# Reading a nanobody interface on L-rhamnose mutarotase

## The surface under study

The target is a bacterial L-rhamnose mutarotase, an enzyme that interconverts the two ring forms of the sugar L-rhamnose. The binder, a nanobody, covers a patch built from helices and loops. Target W28, E79, R82 and L83 lie beneath CDR1 and CDR2, while target R11, Y23, A85, T86 and L87 face CDR3. The patch therefore mixes greasy and aromatic surface with charges of both signs.

Structures and outcomes alike are computed, not measured: each verdict reflects how a structure prediction model judges the interface, and whether any design really binds is unknown.

Target sequence: MKCYGLTLCLRDDPDAIAAYIQYHQAVWPQVCARIREVGIHTMRIFLRGRRLFMYIETDDAFDLARDFSRVNEDPVSAEWNRLMATLQERAPEANPDEWWAPMELVFDLDWPQHRHGLAQEREPRS

Starting binder, the first current lead: QVKLEESGGGLVQAGGSLRLSCAASERLTSNDYPAWFRQAPGAEREFVAVIVLRLDTTYYADSVKGRFTISRDNAKVTVYLQMNNLKREDTAVYFCAVNRITGGGSPGRLKLYWGQGTQVTVSS

Structure prediction before any mutation:
């Protein structure tokens, strides 16, 4: 099981923020099915102000760069994301070719070096 | 501005049928997503059905598949929800909605239009 974090902003418009929240109370069923089909098993989206954080858990074979964009090969999912894009904007940190911008994993409690009571590994993190 | 006027709600016995209508003040285009939502007492509003006009495709919540049909009449700017084999759990306020993508630029802007809601009550 892999995990990823991604970030995006909502437009600085209270109506857009409200609409985004409302849409996500009842995401179209085929959109949810497509997310699972590409290898995403868990997806949680958090909002603070107008900043979104998406947390996903995926298959071990899943590759973010290769597989995340394949959601849009389904026409319904593509239309959903076209609709969502009207409410969203890239985060300031995003590259020009990114919409949801991947975030660096900087800490995992389950890294082997955090498993106290075992022989310590010499590994510097890089 | 799109105004939506719903009709056809009411009281119906379980197993019965009801047809909801939603008259829009403007013609629907491929930038529109006509839909029905419902809200039962003490519950969150939930998706029922949508027409994705650009794809000419309909989608339904699992709880209503095979019993409900969303459709439209472009000439009369009306969206319908045919509800068959109604169950007590279908009791709710039903809302017609039209989401419309407007404007220019990279992505457009979304305008959301809601009807006032119409009560559907399914009795045993």
């Amino acid at each position: 099981m892999k995990c990823y974090g991604l970030t995006l902003c909502l437009r600085d418009d209270p109506d857009a923020i409200a609409a985004y929240i409302q849409y996500h109370q009842a995401v179209w069923p085929q959109v949810c099915a497509r997310i699972r089909e590409v290898g995403i098993h868990t997806m949680r989206i958090f909002l603070r102000g107008r900043r979104l954080f998406m947390y996903i858990e995926t298959d071990d074979a899943f590759d973010l760069a290769r597989d995340f964009s394949r959601v849009n090969e389904d026409p319904v999912s593509a239309e959903w994301n076209r609709l969502m894009a009207t409410l969203q904007e890239r985060a300031p940190e995003a590259n020009p070719d990114e919409w949801w911008a991947p975030m660096e994993l900087v800490f995992d409690l389950d890294w082997p070096q955090h498993r106290h009571g075992l022989a310590q590994e010499r590994e510097p993190r890089s | 501005q799109v105004k939506l006027e719903e009709s056809g709600g009411g009281l119906v016995q379980a197993g019965g049928s009801l047809r909801l209508s939603c008259a829009a003040s403007e013609r629907l285009t491929s930038n529109d997503y006509p839909a029905w939502f419902r809200q039962a007492p003490g519950a969150e509003r939930e998706f029922v059905a949508v027409i994705v006009l650009r794809l000419d495709t309909t989608y339904y919540a699992d709880s209503v598949k095979g019993r409900f049909t969303i459709s439209r009449d472009n000439a009369k700017v009306t969206v319908y929800l045919q509800m068959n084999n109604l169950k007590r759990e279908d009791t709710a306020v039903y809302f017609c909605a039209v989401n419309r993508i407007t404007g220019g630029g990279s992505p457009g802007r979304l305008k959301l239009y809601w009807g006032q809601g119409t009560q559907v009550t399914v009795s045993s």

Residues are numbered sequentially along each chain, not by an antibody scheme.

## G108->Q + L110->I

Does G108->Q + L110->I, both in CDR3, make this binder a weaker binder of the target?

Prediction: Yes, much weaker, so the current lead stays. In that lead, L110 packs against target Y23, L83 and L87, while G108 only grazes R11 and T86. The mutant yields no pose the model trusts. Isoleucine is as greasy as leucine, so lost hydrophobicity is not an obvious cause, and the contacts leave the result unexplained.

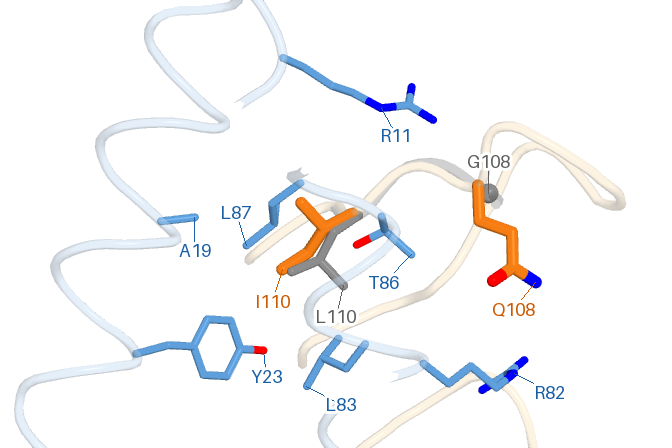
L110->I and G108->Q laid onto the earlier pose, near target Y23, L83 and L87, with old side chains gray, new ones orange and target residues blue. Here and below, any dashes link polar atoms that lie close in one sampled model; the description keeps to bonds found in a majority of the models.

## Y59->R + R109->S

Suppose Y59->R in CDR2 and R109->S in CDR3 were introduced into the binder together. What would happen to its binding?

Prediction: It would probably weaken, and by a large margin; the lead is unchanged. Y59 hydrogen-bonds to target Q30 and packs on Q30 and V76. R109 packs on target R11 despite their like charges. No reliable pose replaces these contacts. Perhaps losing the aromatic ring at 59 matters more than relieving the repulsion at 109, but the pair is not separated.

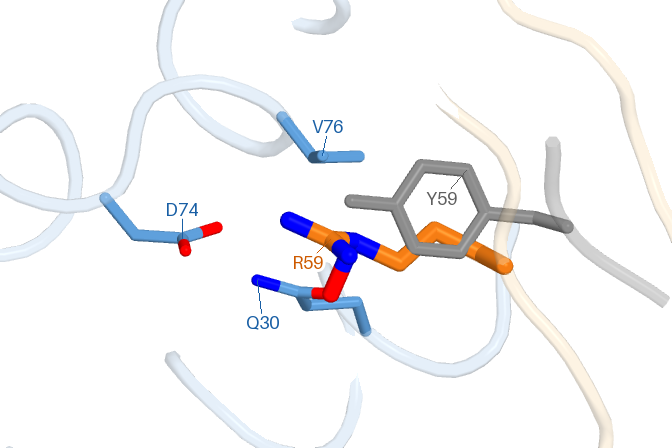
Y59->R near target Q30, D74 and V76.

## L55->K + R109->Q

We would like to know, if possible, whether the L55->K + R109->Q mutant should be considered a downgrade from the current lead.

Prediction: Yes, a large downgrade, and the lead stands. L55, in CDR2, packs on target P75, and R109, in CDR3, lies along R11. The model cannot place the mutant with confidence. Lysine puts a charge where a greasy side chain met proline, which may hurt, though the change at 109 could share the blame.

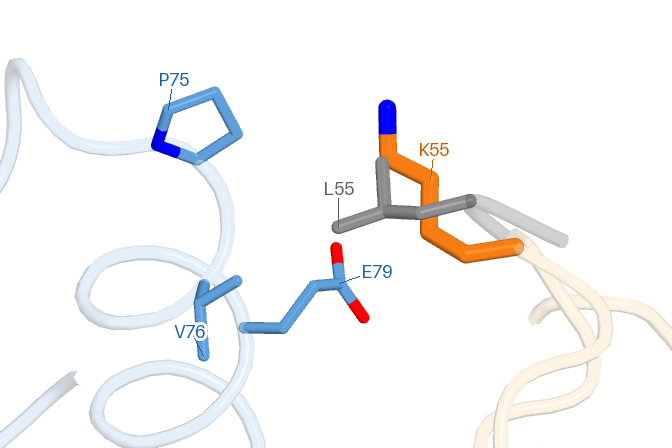
L55->K near target P75, V76 and E79.

## V52->W + P107->W

Suppose someone swapped in V52->W in CDR2 and P107->W in CDR3. Would that be an upgrade for binding?

Prediction: No, a severe downgrade, so the lead is kept. V52 is a small side chain packed on target W28 and E79, and P107 packs on A85. With two tryptophans the predicted interface loses its definition. Both changes add a great deal of bulk, and crowding is a reasonable inference, but neither is tested alone.

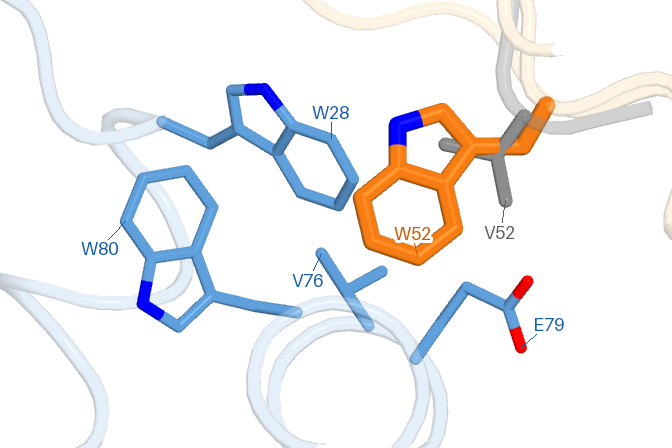
V52->W laid onto the earlier pose, near target W28, V76, E79 and W80.

## V52->I + N99->F + L110->V

Does V52->I + N99->F + L110->V make this binder a weaker binder of the target?

Prediction: Yes, far weaker; the lead holds. V52 packs on target W28 and E79, and L110 on Y23, L83 and L87. N99, in CDR3, both hydrogen-bonds to and packs on Y23. The mutant has no dependable pose. Phenylalanine's side chain cannot hydrogen-bond as asparagine's can, a possible cost, while the other two changes are milder swaps among greasy residues.

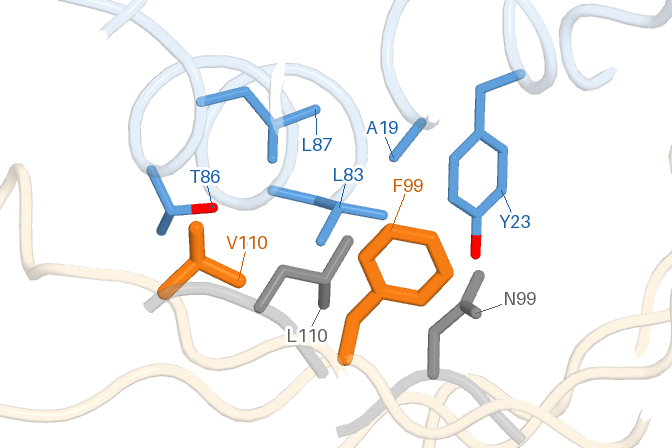
L110->V and N99->F near target Y23, L83, T86 and L87.

## L55->F + L110->K + L112->F

Suppose L55->F in CDR2 were introduced along with L110->K and L112->F in CDR3. What would happen to binding?

Prediction: It would likely weaken, plainly, and the lead remains. L55 packs on target P75 and L110 on Y23, L83 and L87, whereas L112 has no lasting contact. The model offers no firm pose for the mutant. Lysine brings a charge into L110's greasy surroundings, a plausible penalty that the other two changes keep from being isolated.

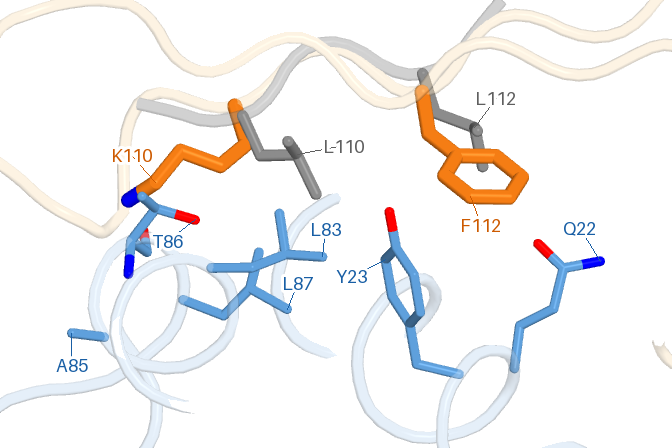
L110->K and L112->F laid onto the earlier pose, near target Y23, L83, A85 and L87.

## Y33->D + L55->V + P107->F

We would like to know, if possible, whether the Y33->D + L55->V + P107->F mutant should be considered a downgrade from the current lead.

Prediction: Yes, a steep one, and the lead does not move. Y33, in CDR1, packs on target W28, E79 and L83 and hydrogen-bonds to E79 and R82. L55 packs on P75, and P107 on A85. No convincing pose survives. Aspartate gives up the ring and sets a negative charge near E79, which probably hurts, though three changes arrive together.

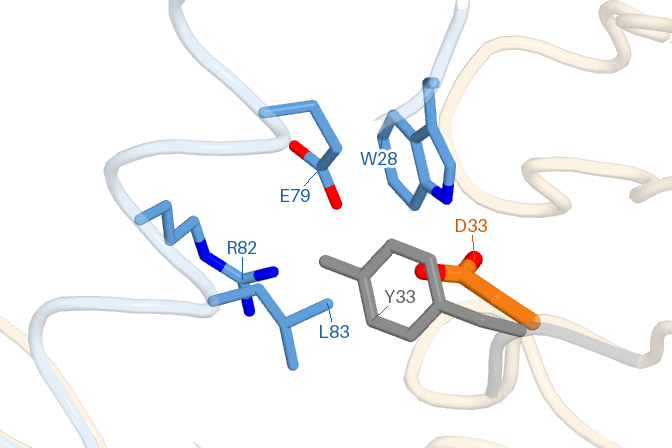
Y33->D laid onto the earlier pose, near target W28, E79, R82 and L83.

## N31->D + L110->G + L112->V

Suppose someone swapped in N31->D in CDR1 with L110->G and L112->V in CDR3. Would that be an upgrade for binding?

Prediction: Yes, a clear upgrade, and this mutant becomes the current lead. The binder shifts on the target. N31 loses its hydrogen bond to R82, and D31 has no steady partner. L110's packing disappears, but the backbone of G110 hydrogen-bonds to target R11; V112 only grazes A16 and L87. Y33 loses its packing on W28 and E79 and its hydrogen bond to R82. In exchange, framework F37 and F47 pack on Y23, and R45 on Q22. These framework gains may outweigh the losses, but no single change earns the credit.

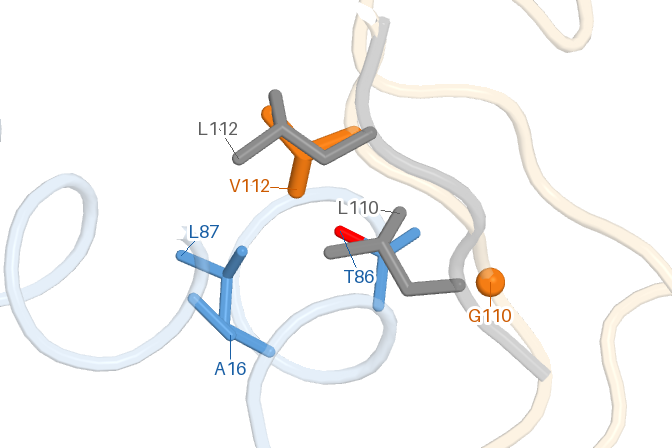
L110->G and L112->V in the new pose with the old binder laid on, near target A16, T86 and L87.

## I101->V + S106->G + P107->S

Does I101->V + S106->G + P107->S, all in CDR3, make this binder a weaker binder of the target?

Prediction: No, a much stronger one, and it takes over as the current lead. V101 keeps packing on target R82 but drops T86. S106 had no steady contact, and P107 packed on W99; now the backbones of G106 and S107 both hydrogen-bond to R90. Elsewhere D31 forms a salt bridge with R82, and Y33 regains its hydrogen bond there, while some framework packing on Q22 and A26 is lost. Removing proline may free the loop to make its backbone bonds, though the three changes are untested singly.

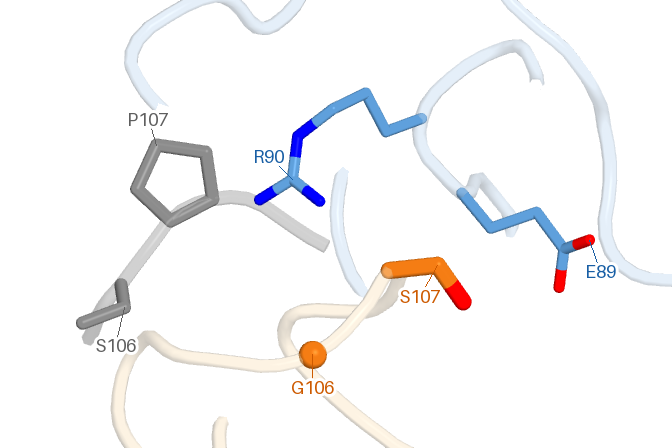
P107->S and S106->G in the new pose with the old binder laid on, near target E89 and R90.

## Y33->H + G108->H + G110->D

Suppose Y33->H in CDR1 were introduced with G108->H and G110->D in CDR3. What would happen to binding?

Prediction: It would probably weaken severely, leaving the lead in place. Y33 hydrogen-bonds to target E79 and R82 and packs on L83. G108 brushes Q88, E89 and W99, and G110's backbone hydrogen-bonds to R11. The mutant's pose is too uncertain to read. Histidine is more polar than tyrosine and may suit L83 less well, but the contacts cannot single out a culprit.

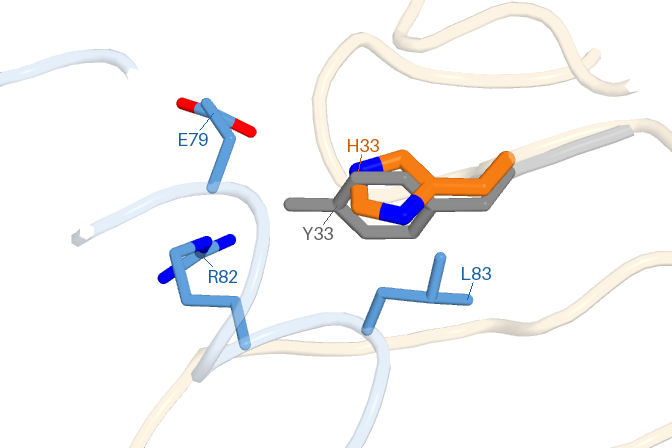
Y33->H laid onto the earlier pose, near target E79, R82 and L83.

## Y33->Q + V52->F + L55->I

We would like to know, if possible, whether the Y33->Q + V52->F + L55->I mutant should be considered a downgrade from the current lead.

Prediction: Yes, a large one, so the lead is retained. Y33 holds target E79, R82 and L83; V52 packs on W28 and E79; L55 packs on V76 and E79. None of this carries over into a credible pose. Glutamine can still hydrogen-bond but has no ring, so lost aromatic packing is one candidate, alongside the extra bulk at 52.

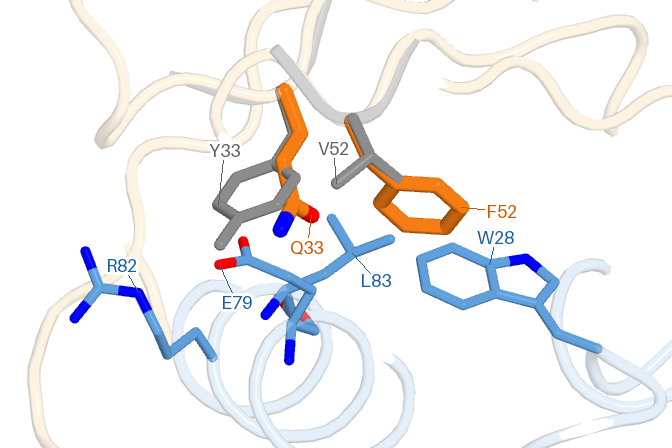
Y33->Q and V52->F laid onto the earlier pose, near target W28, E79, R82 and L83.

## D31->G + A35->R + L55->Y

Suppose someone swapped in D31->G and A35->R in CDR1 with L55->Y in CDR2. Would that be an upgrade for binding?

Prediction: No, a heavy downgrade; the lead persists. D31 forms a salt bridge with target R82, A35 lightly touches Y23, and L55 packs on V76 and E79. The model finds no settled arrangement for the mutant. Glycine has no charge to pair with R82, a likely loss, and the long, charged arginine at 35 may also disturb a tight spot.

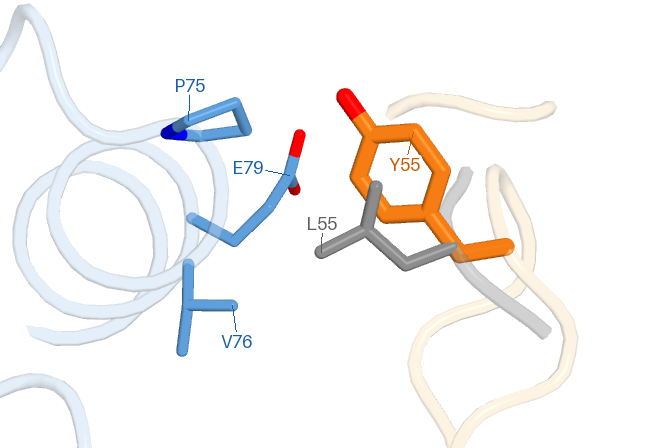
L55->Y laid onto the earlier pose, near target P75, V76 and E79.

## Y59->F + R100->D + G110->Y

Does Y59->F + R100->D + G110->Y make this binder a weaker binder of the target?

Prediction: Yes, much weaker, and the lead stays put, even though this pose can be read. F59, in CDR2, keeps W28 and adds packing on P29 and V76. In CDR3, Y110 keeps the backbone hydrogen bond to R11 and adds packing on T86, while D100 loses R100's faint touch on T86. R45 loses its salt bridge with target D15, a possible cost, but the contacts do not account for so large a drop.

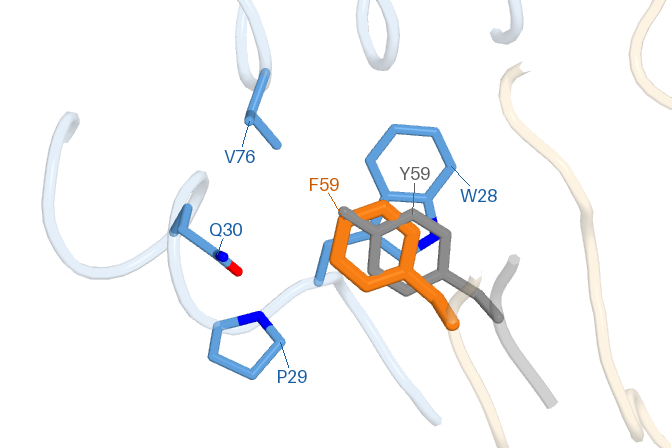
Y59->F near target W28, P29, Q30 and V76.

## N99->L + G106->Y

Suppose N99->L and G106->Y, both in CDR3, were introduced into the binder. What would happen to its binding?

Prediction: It would likely weaken badly, and the lead is untouched. N99 packs on target L83 and T86 and hydrogen-bonds to T86; G106's backbone hydrogen-bonds to R90. No trustworthy pose emerges. Leucine's side chain cannot replace asparagine's hydrogen bond, and tyrosine's bulk may disturb the loop at 106, but the two effects are not separated.

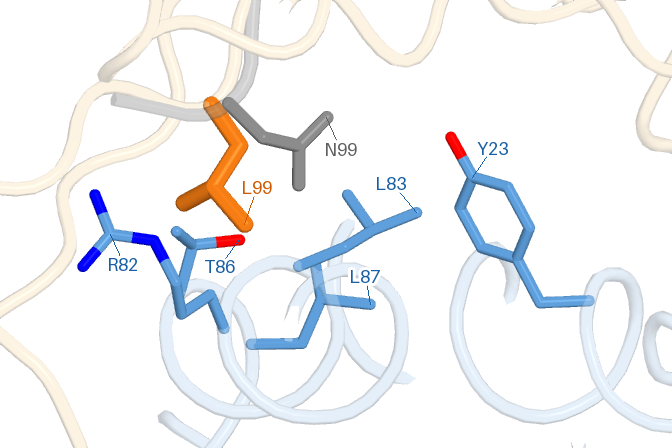
N99->L laid onto the earlier pose, near target Y23, R82, L83 and T86.

## Y33->F + G108->E

We would like to know, if possible, whether the Y33->F + G108->E mutant should be considered a downgrade from the current lead.

Prediction: No, a clear upgrade, and it becomes the current lead. F33 gives up tyrosine's hydrogen bonds to target E79 and R82 but packs on both, and on L83. E108 replaces a glancing touch with a salt bridge to R11, at the price of a like charge near E89. R45 also gains hydrogen bonds to Q22. The new opposite-charge pairing is a likely contributor, though its share is not isolated.

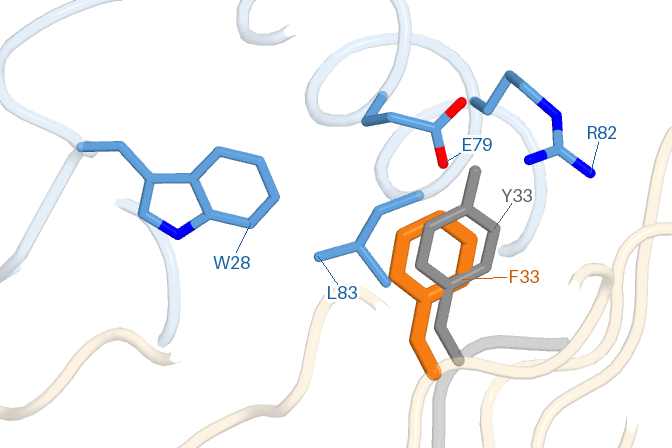
Y33->F near target W28, E79, R82 and L83.

## The overall best

The last mutant is the overall best, predicted to be far better than the starting binder and to have a confidently modelled interface.

Final binder: QVKLEESGGGLVQAGGSLRLSCAASERLTSDDFPAWFRQAPGAEREFVAVIVLRLDTTYYADSVKGRFTISRDNAKVTVYLQMNNLKREDTAVYFCAVNRVTGGGGSERGKVYWGQGTQVTVSS

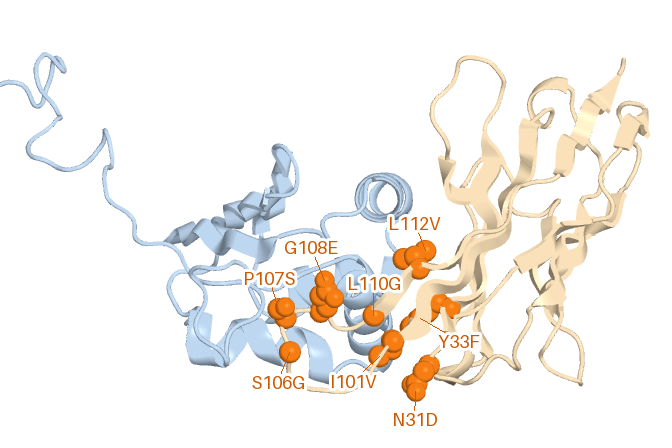
The whole final complex, target pale blue and binder pale orange, with side chains that differ from the start as orange spheres.

## What this target wants from a binder

The predictions favor an aromatic residue at binder position 33, over target E79, R82 and L83: phenylalanine appears in the best design, while aspartate, histidine and glutamine all appear in failures. At 31, aspartate suits R82's positive charge. At 52 and 55, the original valine and leucine outlast every replacement tried, larger or smaller, greasy or charged. Y59 and N99 are likewise best left alone. Since nearly all these changes came in groups, each lesson is a leaning, not a proof.

In CDR3, the favored loop is slim and reaches the target largely through its backbone: G106 and S107 to R90, G110 to R11. Bulky residues at 106, 107 and 110 appear only in losing mutants. At 108, glutamate pairs with R11, whereas glutamine and histidine sit in failures. R109 stays best as it is, despite its like-charged neighbor. Framework F37, R45 and F47 support the pose around target D15, Q22, Y23 and A26, so a change is best judged by whether it preserves that docking as well as by its own contacts.